# Side chains for a charged helical site on tubulin-specific chaperone A

The helical site on tubulin-specific chaperone A from Schizosaccharomyces pombe poses a problem of mixed chemistry. A few hydrophobic side chains lie among many charged ones, and a binder must pay for the water it strips from any charge it covers.

Target sequence: MSNTVRSLVIKTNVVKRIIKDVELAHIDINEAEKRVQSKIDNGEDSAEIEHQKFVLKKHLEALPDALVRLRNATNDLESISSDSAYEGTPELEQANEYLEKAKEVIEKEQTNFPTNGYH

Starting minibinder, 65 residues: PTILEMQIITTEILIGITTAQEDAAEIKAEEDHSNPKEHDKESQRLVEKLDALYDLLIALKLEHN

A model of the two together, with the target as the first chain:
């Protein structure tokens, strides 16, 4: 039975998806920043501009939340991946690939979004 | 909304539906131990579909931006 390997696959997929959530958050932030600036440049109504700034704020808040989820999921995956029963499996190889990717994302985002403040 | 915006919304809805299908497939796999290979196949199919939908969403948002 491969129930143990199934847990590894599930947790790897969780990490993979949160990495994509971080990428989407950056895309949403960039698009919202451009939209706010465009509406300012076009002289649009101040209430509309303030609404779009609120939308941008919501996107900016989503990024730290995704990074907390990524850190937690990465720790969980790393914890179970140490079991020698997985040694030599393609499932462990994939888990290690995404652990490396996740740690790179976390490190990069810490330099951009320190955990002790909003920017 | 534009056609591209409708495609983005539709893709987000499909991600939600496919995620729910994956969750249901996991529950069924936990309840039915007699067909582990069939459950693994279904879960893998849903994971691959979801991966593709996420990649599509990223691409659509980059095009929109």

All structures and binding outcomes described here were computed, not measured. Each variant was built on and compared with the reference, the best design up to that point, beginning with the starting minibinder.

## I to F at position 58

Binder I58, in helix 2, lay against target K20, E23 and L24. When I to F was modeled here, it appeared to impair binding.

F58 kept those neighbors and reached target I27, but binder D55 lost its salt bridge to target K20. The bulkier ring may have shifted the helix.

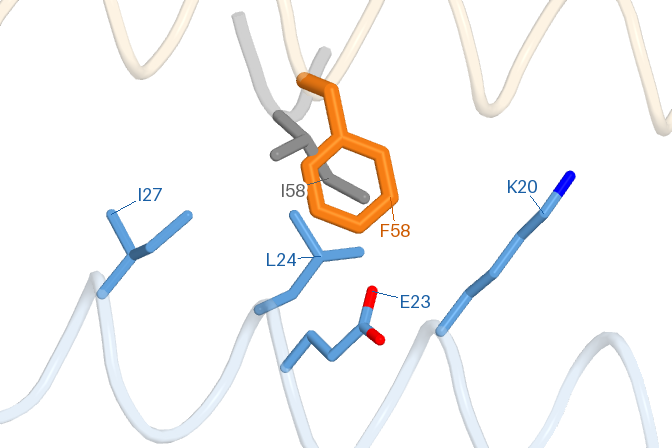
I to F at position 58, with the old side chain gray, the new one orange, and target K20, E23, L24 and I27 blue. Dashes in these pictures mark polar contacts in a single prediction; only those that persist from model to model count as bonds in the text.

## I to D at position 58

The same isoleucine, packed among target K20, E23 and L24, became aspartate. With this mutation, predicted affinity fell steeply.

D58 only grazed target L24 and I27. A short, charged side chain probably suited this hydrophobic patch poorly.

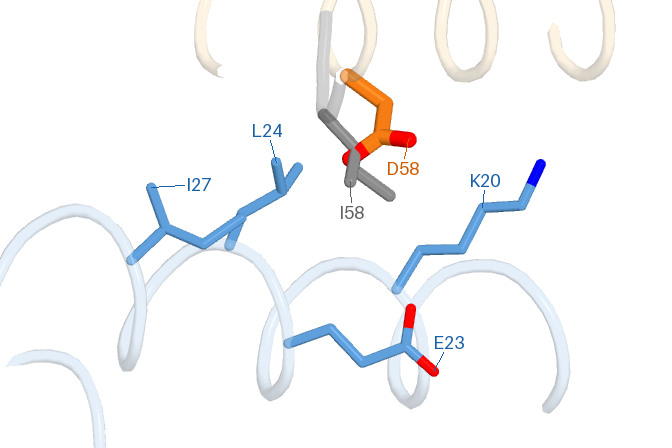
I to D at position 58, beside target K20, E23, L24 and I27.

## L to T at position 57 and I to K at position 58

Binder L57, which shared target L24 with I58, became threonine, while I58 became lysine. Against the reference, predicted binding was about equivalent, and neither mutation was kept.

T57 still touched L24, while K58 met target L24 and I27 and formed a salt bridge with E23. Lysine's long hydrocarbon stem plausibly replaced some of isoleucine's packing.

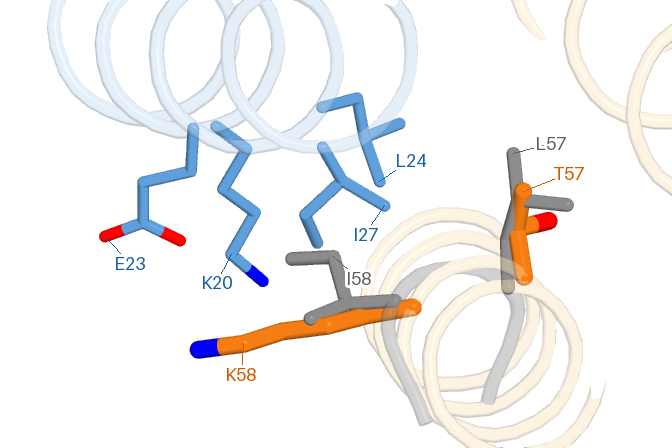
L to T at position 57 and I to K at position 58, with target K20, E23, L24 and I27.

## E to I at position 26 and V to D at position 47

Binder E26, in helix 1, formed a salt bridge with target R6, and V47, in helix 2, rested on target N13. With isoleucine and aspartate in their places, computed binding went down sharply.

No reliable pose emerged, so contacts could not explain the drop.

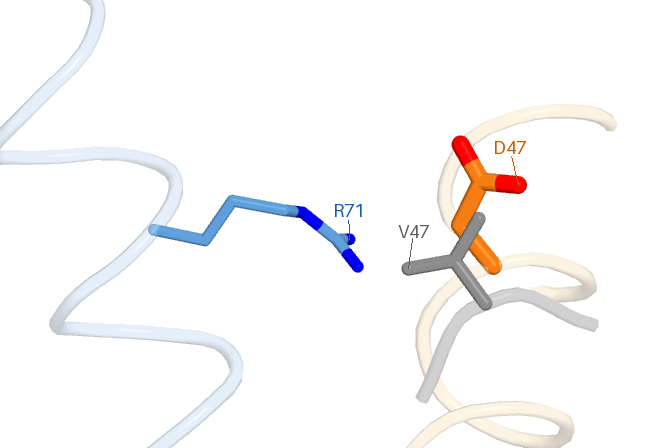
V to D at position 47, with the old binder overlaid on the new pose and target R71 drawn.

## M to I at position 6 and V to D at position 47

Binder M6, in helix 1, had no consistent target contact. It became isoleucine, while V47, beside target N13, again became aspartate. The binder's modeled hold loosened greatly.

The pose was again uncertain. Suspicion fell on the shared aspartate, a poor helix former, although it was never tested alone.

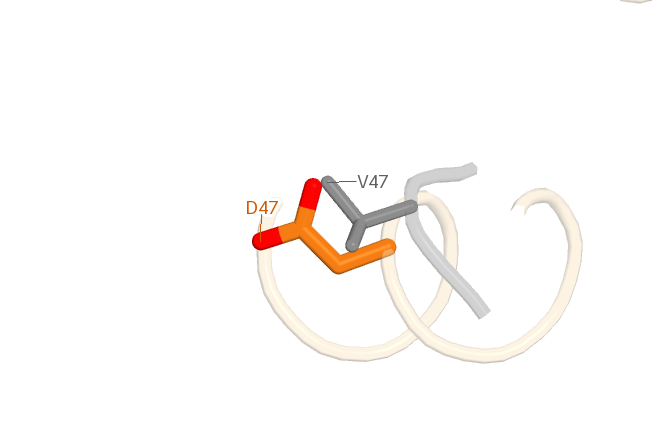
V to D at position 47, with the old binder overlaid on the new pose and no target residue near enough to draw.

## E to W at position 22

Binder E22, in helix 1, paired with the charge of target R17. Modeling E to W here appeared to enhance binding, and this variant became the reference.

W22 covered target I10 and V14. Burying that hydrophobic surface was probably worth more than a salt bridge competing with water.

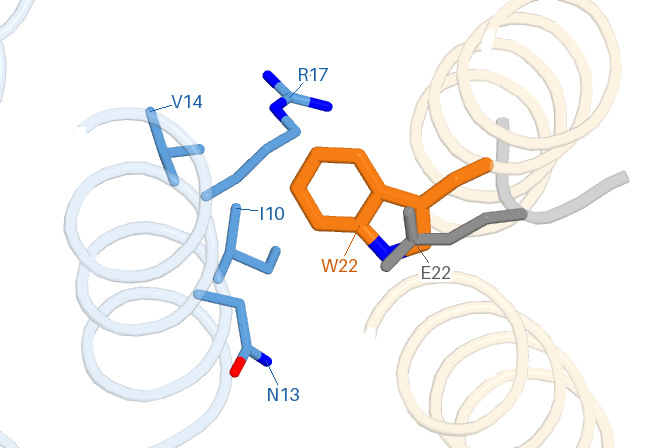
E to W at position 22, near target I10, N13, V14 and R17.

## E to I at position 26 and V to E at position 47

Binder E26 now touched target I10 as well as pairing with R6, while V47 rested on target N13. When the binder carried isoleucine and glutamate there, predicted affinity rose, and both mutations were carried forward.

I26 packed against I10, while E47 formed a salt bridge with R6 and a hydrogen bond with N13. Glutamate's greater reach and helix preference may explain the contrast with aspartate, though W22 was also present now. Neither mutation could be credited alone.

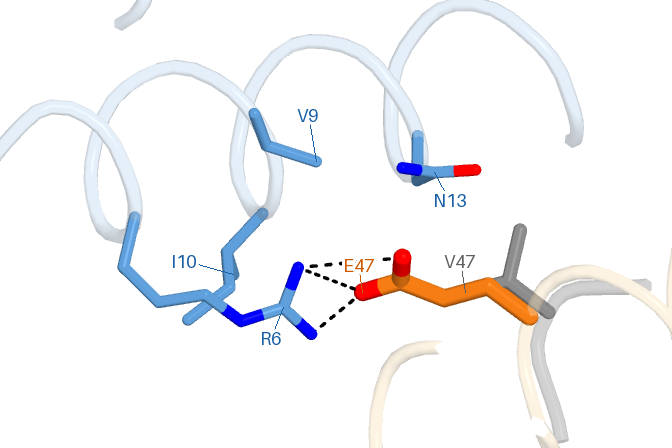
V to E at position 47, with target R6, V9, I10 and N13.

## W to L at position 22

Binder W22, spanning target I10, V14 and R17, became leucine. Relative to the reference, predicted binding was weaker.

L22 merely brushed R17, apparently too small to span the patch.

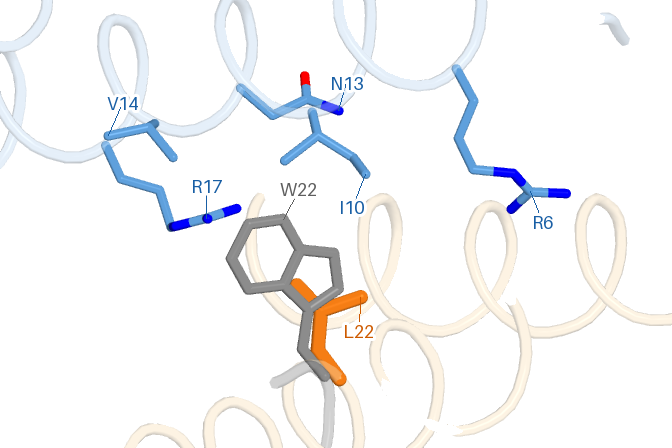
W to L at position 22, with target R6, I10, N13, V14 and R17.

## K to H at position 61

Binder K61, in helix 2, lay against target I27 and formed a salt bridge with D28. With histidine there, computed binding went down.

H61 retained I27 and hydrogen-bonded to target E31, but lost D28. Shorter and mostly neutral, histidine probably could not replace the charge pair.

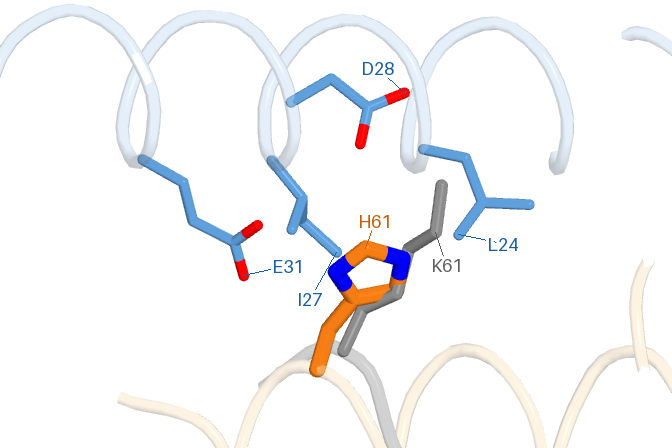
K to H at position 61, beside target L24, I27, D28 and E31.

## L to I at position 62

Binder L62, late in helix 2, touched target I27. With isoleucine, the modeled hold was essentially unchanged, and the reference kept leucine.

I62 met the same residue, suggesting that either hydrophobic shape served.

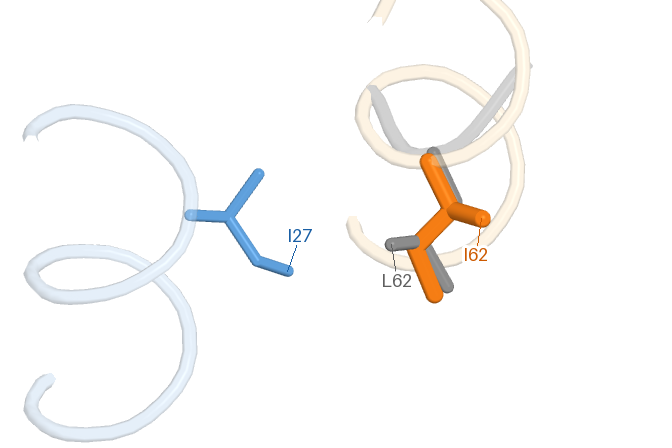
L to I at position 62, next to target I27.

## D to Q at position 40 and Y to D at position 54

In binder helix 2, D40 paired with target R6, while Y54 covered target R17, K20 and L24 and hydrogen-bonded to D21. Modeled together, glutamine at 40 and aspartate at 54 appeared to impair binding severely.

Q40 traded its salt bridge for a hydrogen bond to target N3. D54 paired with R17 but lost L24 and D21. Either mutation, or both, could have been responsible.

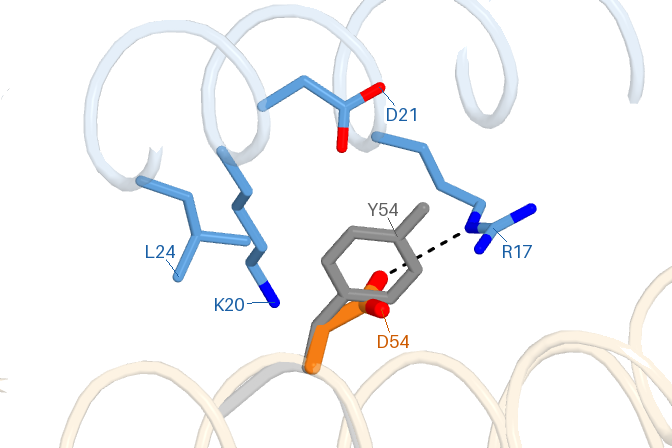
Y to D at position 54, with target R17, K20, D21 and L24.

## Y to E at position 54

Binder Y54, contacting target R17, K20, D21 and L24, was next mutated alone. With glutamate in its place, predicted affinity fell.

E54 formed a salt bridge with R17 but lost L24 and sat near the negative D21. Repulsion and lost ring packing likely outweighed the new pairing.

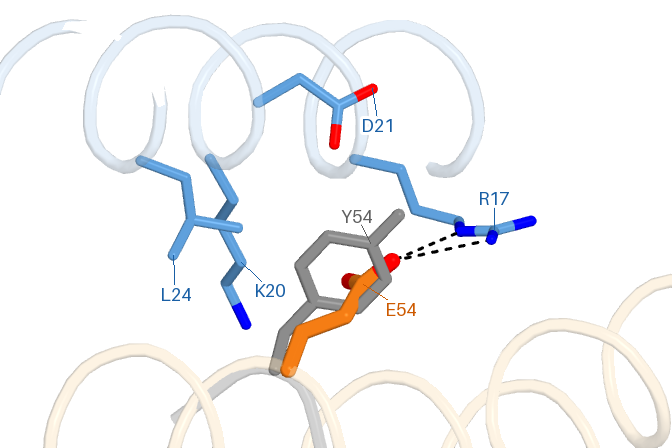
Y to E at position 54, with target R17, K20, D21 and L24.

## T to W at position 19

Binder T19, in helix 1, scarcely reached target R17 and became tryptophan. Compared with the reference, predicted binding was slightly stronger, and the mutation was kept.

W19 lay against R17. An aromatic ring can pack along arginine, which may account for the small gain.

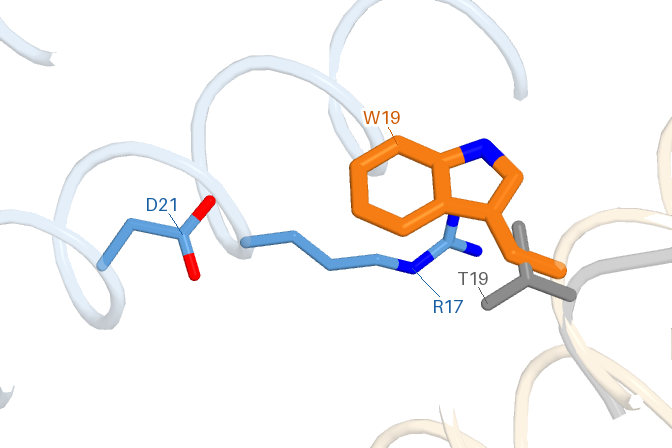
T to W at position 19, near target R17 and D21.

## W to L at position 22, alongside W19

Binder W22, still covering target I10, V14 and R17, again became leucine. Computed binding went down sharply.

L22 hardly touched R17, binder I26 lost target I10, and binder E47 switched its salt bridge from target R6 to R17. The neighboring W19 apparently could not compensate.

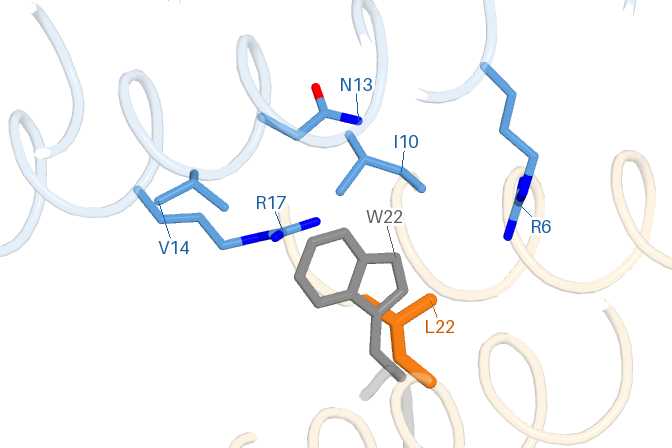
W to L at position 22, with target R6, I10, N13, V14 and R17.

## What the target wants from a binder

The best design combined T to W at position 19, E to W at position 22, E to I at position 26 and V to E at position 47. It was predicted to bind far better than the start, with a confidently modeled interface.

Final sequence: PTILEMQIITTEILIGITWAQWDAAIIKAEEDHSNPKEHDKESQRLEEKLDALYDLLIALKLEHN

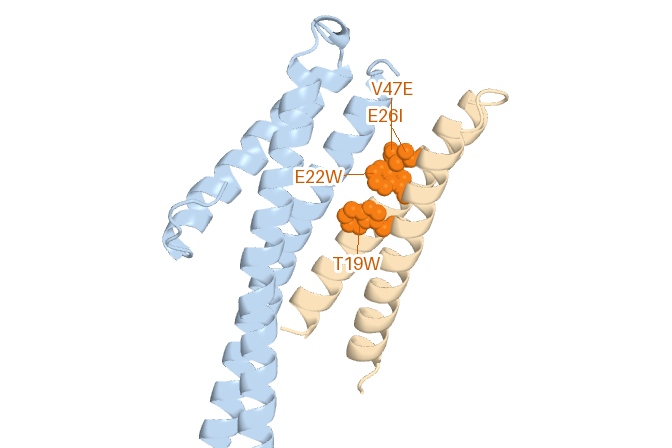
The final complex, with the target pale blue, the binder pale orange, and side chains that differ from the start as orange spheres.

On binder helix 1, the predictions favored a large aromatic at position 22 across target I10, V14 and R17, with a small benefit from another at 19. Isoleucine at 26 and glutamate at 47 were favored as a pair, the first facing target I10 and the second R6 and N13.

On helix 2, they favored tyrosine at 54 for packing and its hydrogen bond to target D21, isoleucine at 58 against target K20 and L24, and lysine at 61 opposite target D28. Isoleucine at 62 was tolerated, as was threonine at 57 together with lysine at 58.

They disfavored leucine at 22, acidic residues at 54, phenylalanine or aspartate at 58, histidine at 61, and probably aspartate at 47. Even on this highly charged site, a salt bridge at 22 or 54 was predicted to be a poor substitute for a well-packed aromatic ring.